Student: The target is a TetR family transcriptional regulator from Bacteroidota: MKDEYFKKGRVRQKQETREKILSSTQELMNSGEKFTLEDVAEKAGVSRATIYRYYSNIDILSAEAGIDINTKSPKTIYENLQGLEIKDKLLGVQEYYNNLALDNENAFRNYLSIVLTSDAKYNKRGARRSKTLKMVLEEANLTKSEITNLQNLFTVLMGIEPLIVTKDVCGLNNEQSKKLLKWGMELLLKGISIDKSE

The starting nanobody, numbered sequentially along its chain, is: QVQLQESGGGLVQPGGSLRLSCAASGSTSGILLMGWYRQVPGKERELVATITDTGFPNFADSARGRFTISRGNAKNTVYLQMNNLKPEDTAVYYCWSFSVSPSAYSTWGQGTQVTVSS

Folding the sequences together gives this model.
Amino acid sequence: MKDEYFKKGRVRQKQETREKILSSTQELMNSGEKFTLEDVAEKAGVSRATIYRYYSNIDILSAEAGIDINTKSPKTIYENLQGLEIKDKLLGVQEYYNNLALDNENAFRNYLSIVLTSDAKYNKRGARRSKTLKMVLEEANLTKSEITNLQNLFTVLMGIEPLIVTKDVCGLNNEQSKKLLKWGMELLLKGISIDKSE
Amino acid sequence: QVQLQESGGGLVQPGGSLRLSCAASGSTSGILLMGWYRQVPGKERELVATITDTGFPNFADSARGRFTISRGNAKNTVYLQMNNLKPEDTAVYYCWSFSVSPSAYSTWGQGTQVTVSS
């Protein structure tokens, strides 16, 4: 009994320490400056020995920290849009993820650079966007195939990937980029029929 | 915080037209949608129309074809043009806005009366 209680306490403390390390890493990734595992340890308030016990190098830590950069769950995002028409919910999803990407742009750019040049197991980006879009599209009178196609197509119009294109290739600033992507989504929504399931 | 001010309500005969205006002030940069709801006494507020900050409109079935919604470009103002008004359009019309980031929330105006009566 007492040993089991202390074991549960250690597991909880280990998870809380890991969350501090990940959160501190996300902040440093967003600063735009290079940083080390030692910089993360200092920011997280953990020892050098502690940080190396959790992560062997900065790229592994950065890839893991980038999975959930300040992101609300798909369920929370979906619930916050209740009461809107389906087309407006889809625009709300886009607005959320584009604001999230711009507010954390350096961190998302750092994350993307790591995962694009690492092995394939780190290439599971975009799952939150996809899942959130699916929850909204399932309200509509659409087939599973249509939901999948629209889910994939709308994912192209949100997040860090299209913002890199609009900013770096097209030369747009943040506000111009957001408006262009929103306009593109609106054009797509004009071209399709989305009605509530009965 | 967003604040909304409506104007343009009044009395009109059936078949007539009215134009409602709503101006947003305060923390307007986070607004995704502006629009109009209406309420008949004893009933819930119902959607009339919405428009995004880039001009994409959406209409309730009862408004489609008779009403248009537009934005004033520089002033965070929306307009509801109501044509071919019918007695069933009689209601209090509320300006409404919806912000998504950093938090999702709605803001309501105080309402303007529209009365369609001969």

Tutor: Every structure and binding outcome here comes from computation, with no experimental measurement behind it.

Student: What happens when the nanobody takes L33Y in CDR1 and T54Q in CDR2?

Tutor: The pair is predicted to be severely damaging, so the starting design remains our template, the best design so far. There, L33 rests against the target's L84 and D88, while T54 lies against its K179 and K182 and hydrogen bonds to E186. The variant has no reliable binding pose. Either larger side chain might crowd the interface, but their effects cannot be separated.

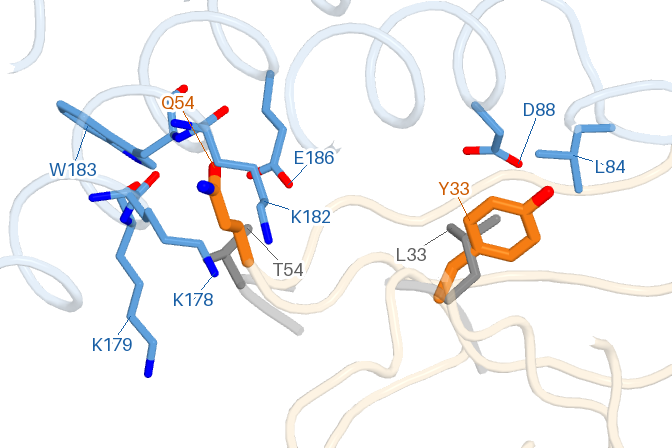
L33Y and T54Q are overlaid on the template's pose near target L84, D88, K179, K182 and E186, with old side chains gray, new ones orange and target residues blue. In every panel, a dashed line is a polar contact in that particular model; the text counts only contacts that most of the models share.

Student: What about D53W, also in CDR2?

Tutor: That is a large predicted loss. D53 forms a salt bridge with the target's K182, and with tryptophan the nanobody finds no convincing placement. Trading a small acid for a bulky, uncharged ring probably suits this lysine-rich patch poorly.

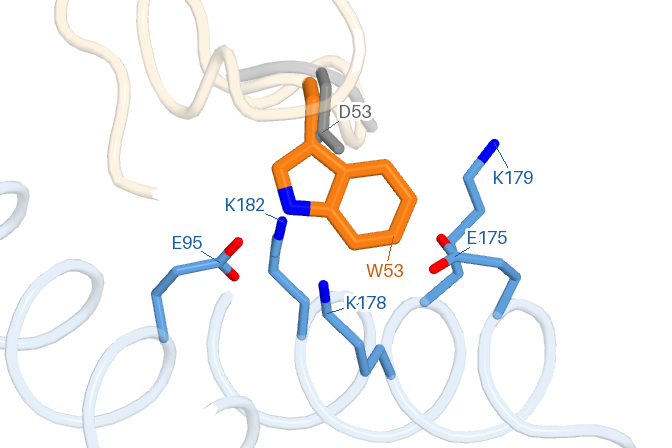
D53W is overlaid on the template's pose near target K178, K179 and K182.

Student: How does T54Y fare together with F56W?

Tutor: It underperforms badly in silico. F56, in CDR2, nestles among the target's K87, L91, E186, L189 and K190, where leucines and the carbon stems of charged side chains can surround a ring. Both substitutions add bulk, and tyrosine may be too long to keep T54's hydrogen bond to E186. No dependable pose emerges to show which matters more.

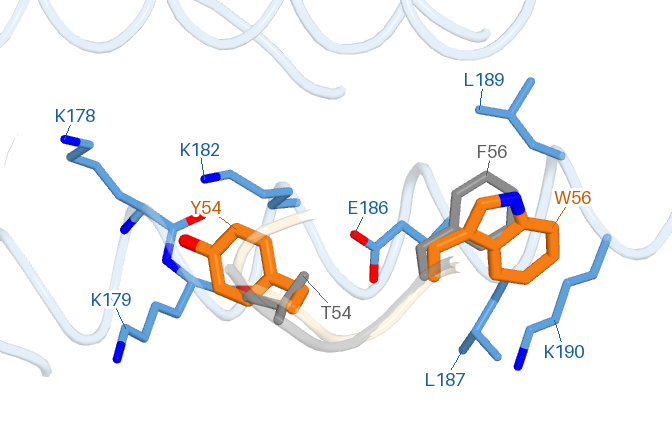
T54Y and F56W are overlaid on the template's pose near target K179, K182, E186, L189 and K190.

Student: And N58I in CDR2 with F98P in CDR3?

Tutor: Together they are predicted to be strongly deleterious. N58 sits against the target's E85, and F98 covers its L81 and L84. The variant's position on the target is unresolved. Isoleucine removes a polar group beside an acid, while proline removes an aromatic ring and constrains the backbone, so either could be responsible.

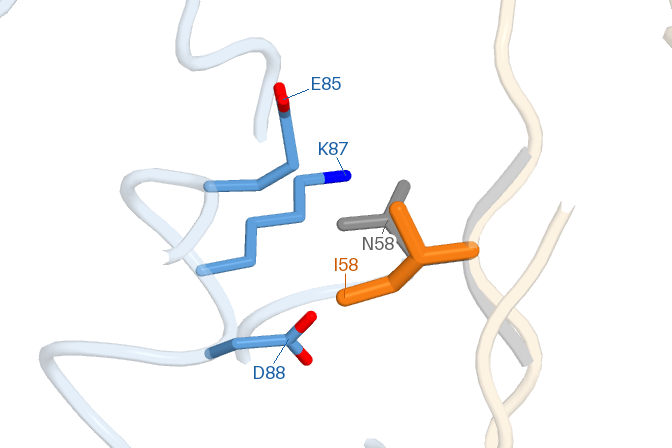
N58I is overlaid on the template's pose near target E85, K87 and D88.

Student: What does S103E do in CDR3?

Tutor: It is predicted to be advantageous. S103 has no consistent contact with the target, whereas glutamate forms a salt bridge with K72 in a target loop. Its extra reach and negative charge appear to put an idle position to use. This variant becomes the template.

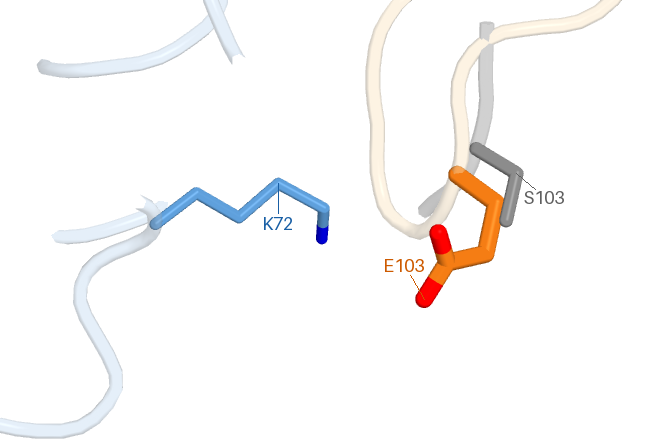
S103E is shown with target K72.

Student: Suppose D53W is combined with F56Y?

Tutor: The result is a heavy predicted loss, and the complex cannot be placed with confidence. The salt bridge from D53 to the target's K182 is given up, and a hydroxyl is added to the ring beside its L91 and L189. D53W is already very damaging alone, so this says little about tyrosine.

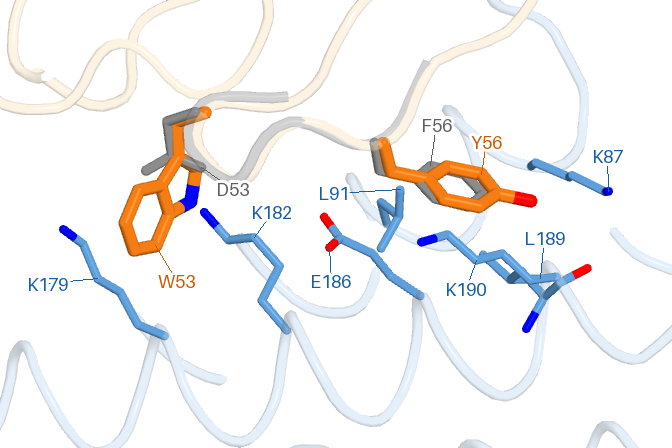
D53W and F56Y are overlaid on the template's pose near target L91, K182, E186 and L189.

Student: What about F56M alone?

Tutor: Methionine underperforms by a wide margin in silico, leaving no trustworthy pose. It is hydrophobic, but flexible and narrower than phenylalanine. I infer that the space bordered by the target's L91, L189 and K190 depends on shape as well as greasiness.

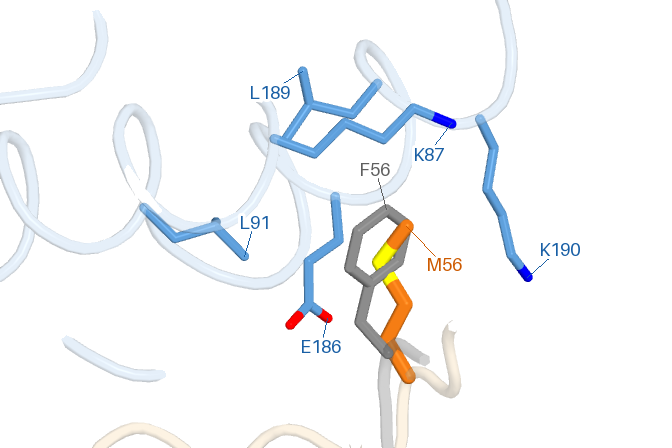
F56M is shown with target K87, L91, E186, L189 and K190.

Student: How about F56L with S101A in CDR3?

Tutor: That combination is predicted to be highly damaging. Leucine replaces the ring lying against the target's L91 and L189, and alanine strips the hydroxyl from S101, which touches the target's N99. With no credible pose, this variant alone cannot tell us how the cost divides.

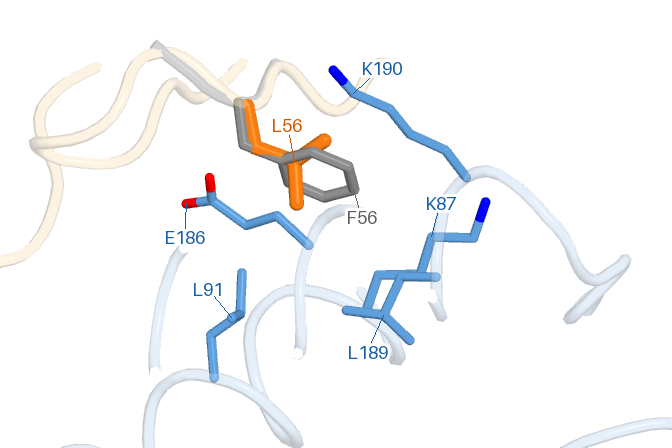
F56L is overlaid on the template's pose near target K87, L91, E186, L189 and K190.

Student: And F56L by itself?

Tutor: It too is a large predicted loss, with no settled binding mode. Leucine is shorter and lacks a flat face, so it probably cannot span the target surface from K87 to K190 as phenylalanine does. F56L is thus enough to account for the previous result, leaving the effect of S101A unknown.

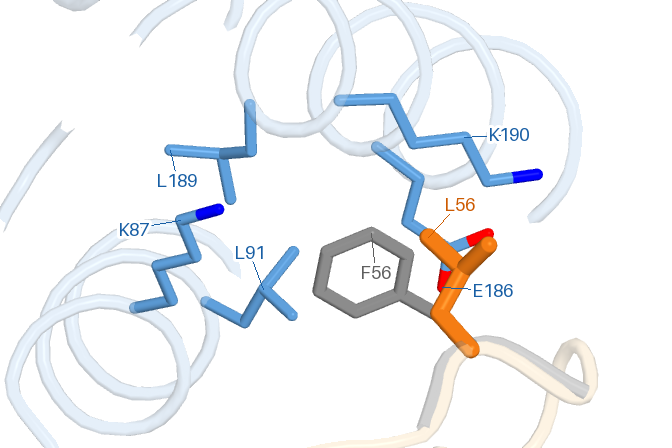
F56L, as a single substitution, is overlaid on the template's pose near target L91, E186 and L189.

Student: What comes of L32I in CDR1?

Tutor: It is predicted to be sharply deleterious. In the template, L32 lies against the target's E95 and K182, while the isoleucine variant cannot be positioned reliably. Branching closer to the backbone might disturb the fit or the loop, but the contacts do not explain so large an effect.

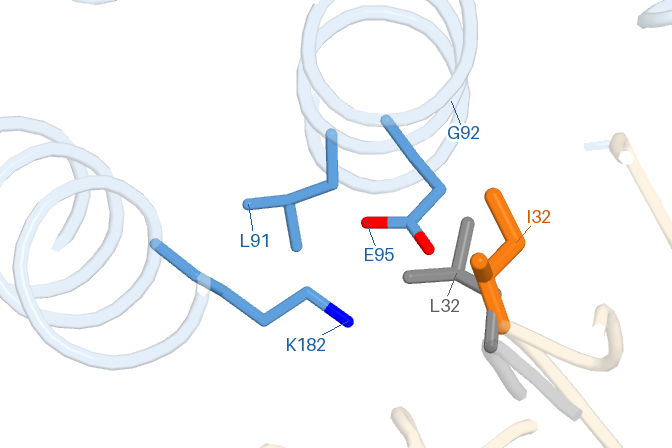
L32I is shown with target L91, G92, E95 and K182.

Student: What about L33F together with F59S in CDR2?

Tutor: This variant outperforms the template in silico. F33 keeps leucine's contacts with the target's L84 and D88 and also reaches L91. F59 only grazes the target's E85, and S59 has no lasting contact. Elsewhere, the nanobody's F98 loses touch with L84. Fuller hydrophobic packing by F33 is a plausible cause, though neither substitution is isolated. Both pass into the new template.

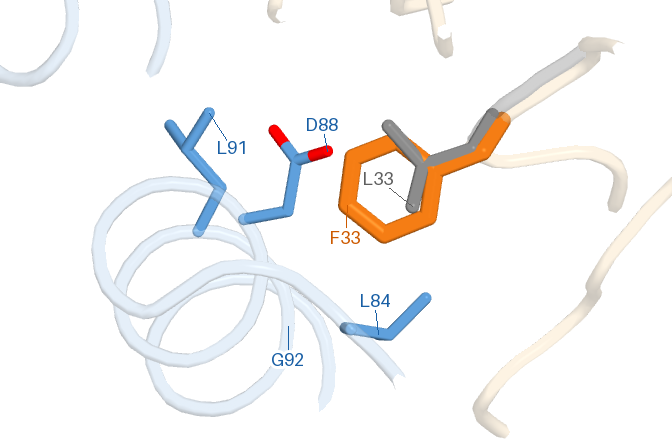
L33F is shown with target L84, D88, L91 and G92.

Student: How do T54S and S101G fare?

Tutor: They bring a steep predicted loss, and the pose becomes uncertain. T54 leans on the target's K179 and hydrogen bonds to E186; serine keeps a hydroxyl but lacks the methyl group. Glycine removes the side chain that meets the target's N99 and may loosen CDR3. Either could contribute.

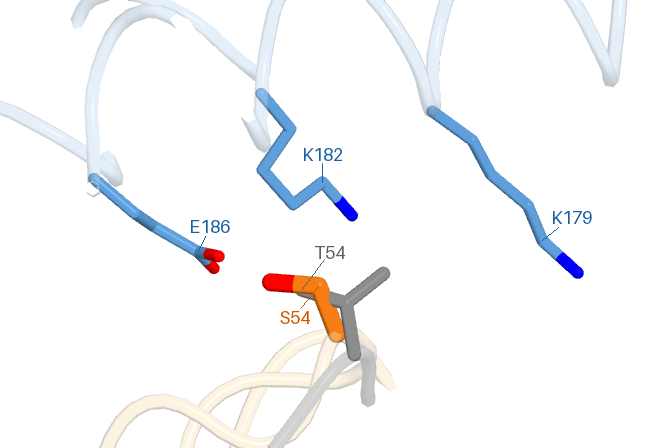
T54S is overlaid on the template's pose near target K179, K182 and E186.

Student: And F56H with S101V?

Tutor: The pair is predicted to be very damaging, with no well-defined complex. Histidine is aromatic, but smaller and more polar than the phenylalanine beside the target's L91 and L189. Valine puts a branched, nonpolar group by the target's N99. The result fits the sensitivity of position 56, without isolating it.

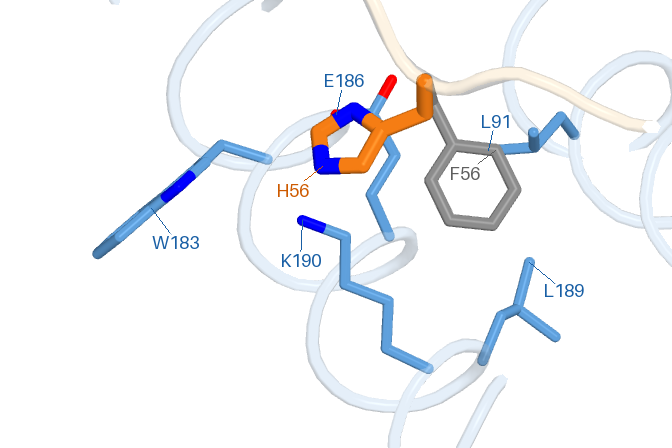
F56H is overlaid on the template's pose near target L91, E186, L189 and K190.

Student: What happens with D53E and E103L?

Tutor: They fall far short of the template in silico, and no firm pose remains. Both positions form salt bridges in the template, D53 with the target's K182 and E103 with its K72. Leucine cannot make such a bridge, and glutamate at 53 keeps the charge but may overshoot. Their separate costs are unknown.

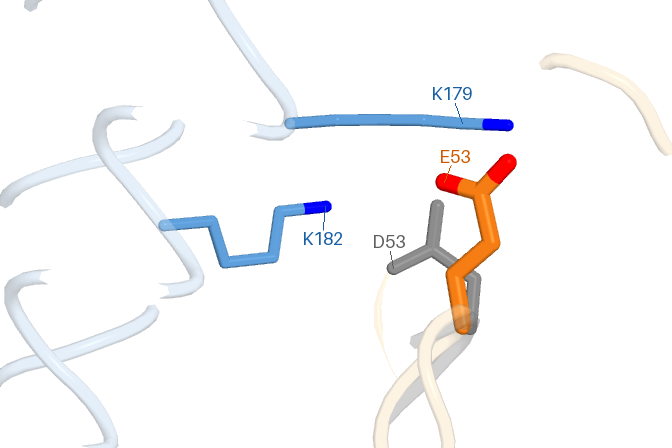
D53E is overlaid on the template's pose near target K179 and K182.

Student: What if F56L is paired with F98W?

Tutor: A major loss is predicted, without a believable pose. F98 rests on the target's L81, and tryptophan would need more room there. However, F56L already does great harm alone, presumably by filling the space at the target's L91 and L189 poorly, so F98W cannot be judged separately.

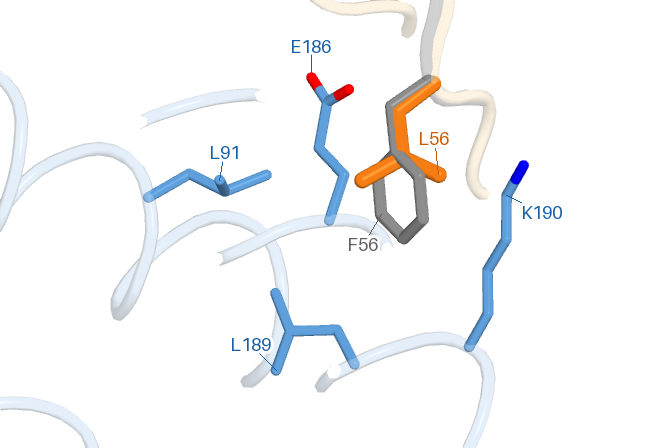
F56L is overlaid on the template's pose near target L91, E186, L189 and K190.

Student: How does F33R do?

Tutor: It is predicted to be profoundly deleterious. F33 lies against the target's L84, D88 and L91. Arginine could in principle pair with D88, but no stable placement is found. Burying a charge between those leucines is probably too costly.

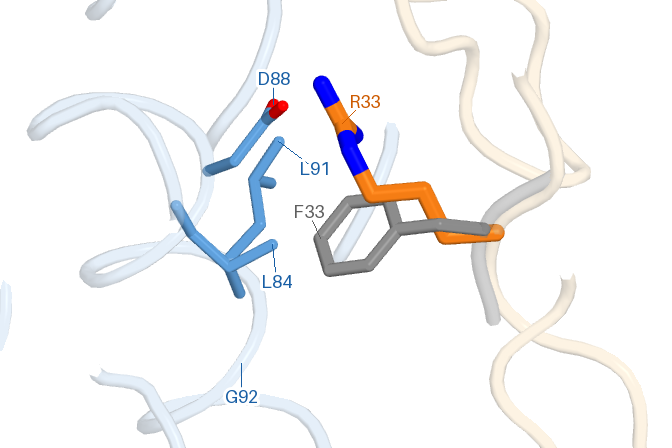
F33R is overlaid on the template's pose near target L84, D88, L91 and G92.

Student: What about V100Y in CDR3?

Tutor: That is a predicted gain. Valine touches the target's E95 and Y96. Tyrosine gives up E95 but keeps Y96 and extends to I77, N80 and L81. It hydrogen bonds to N80 and the backbone of I77, while its own backbone bonds to N99. A long ring with a polar tip seems well matched to this partly hydrophobic, partly polar surface. The variant becomes the template.

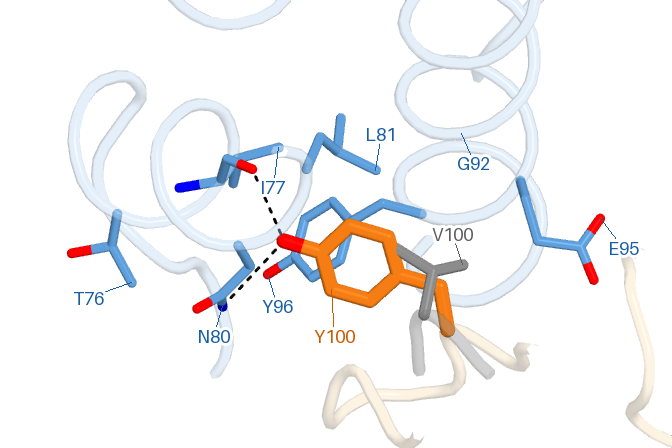
V100Y is shown with target I77, N80, L81, E95 and Y96.

Student: Which design is best overall?

Tutor: The one carrying L33F, F59S, V100Y and S103E, which far outperforms the start in silico and has a confidently predicted interface: QVQLQESGGGLVQPGGSLRLSCAASGSTSGILFMGWYRQVPGKERELVATITDTGFPNSADSARGRFTISRGNAKNTVYLQMNNLKPEDTAVYYCWSFSYSPEAYSTWGQGTQVTVSS

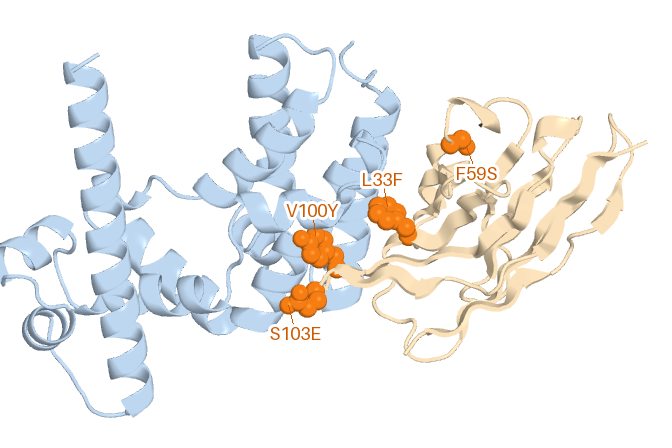
The whole final complex shows the target in pale blue, the nanobody in pale orange and the side chains that differ from the start as orange spheres.

Student: So what does this target want from a binder?

Tutor: The predictions favor hydrophobic rings on its leucines, surrounded by matched polar groups. In the nanobody, that means phenylalanine at 56 against the target's L91 and L189, and probably at 33 against L84, D88 and L91. The binder's W96 and F98 cover L84 and L81, and tyrosine at 100 supplies both packing and hydrogen bonds around I77 and N80.

Acids are favored at binder positions 53 and 103, facing the target's K182 and K72. Small hydroxyl-bearing side chains complete the modelled interface, with the binder's T50 bonding to D88, and T52 and T54 to E186.

The predictions argue against methionine or leucine at 56, tryptophan at 53, arginine at 33 and even isoleucine at 32. Substitutions at 54, 58, 98 and 101 appear only in damaging pairs, so their individual effects remain open. The predicted gains come with side chains that reach additional target surface while the CDR2 contacts at 53, 54 and 56 are preserved.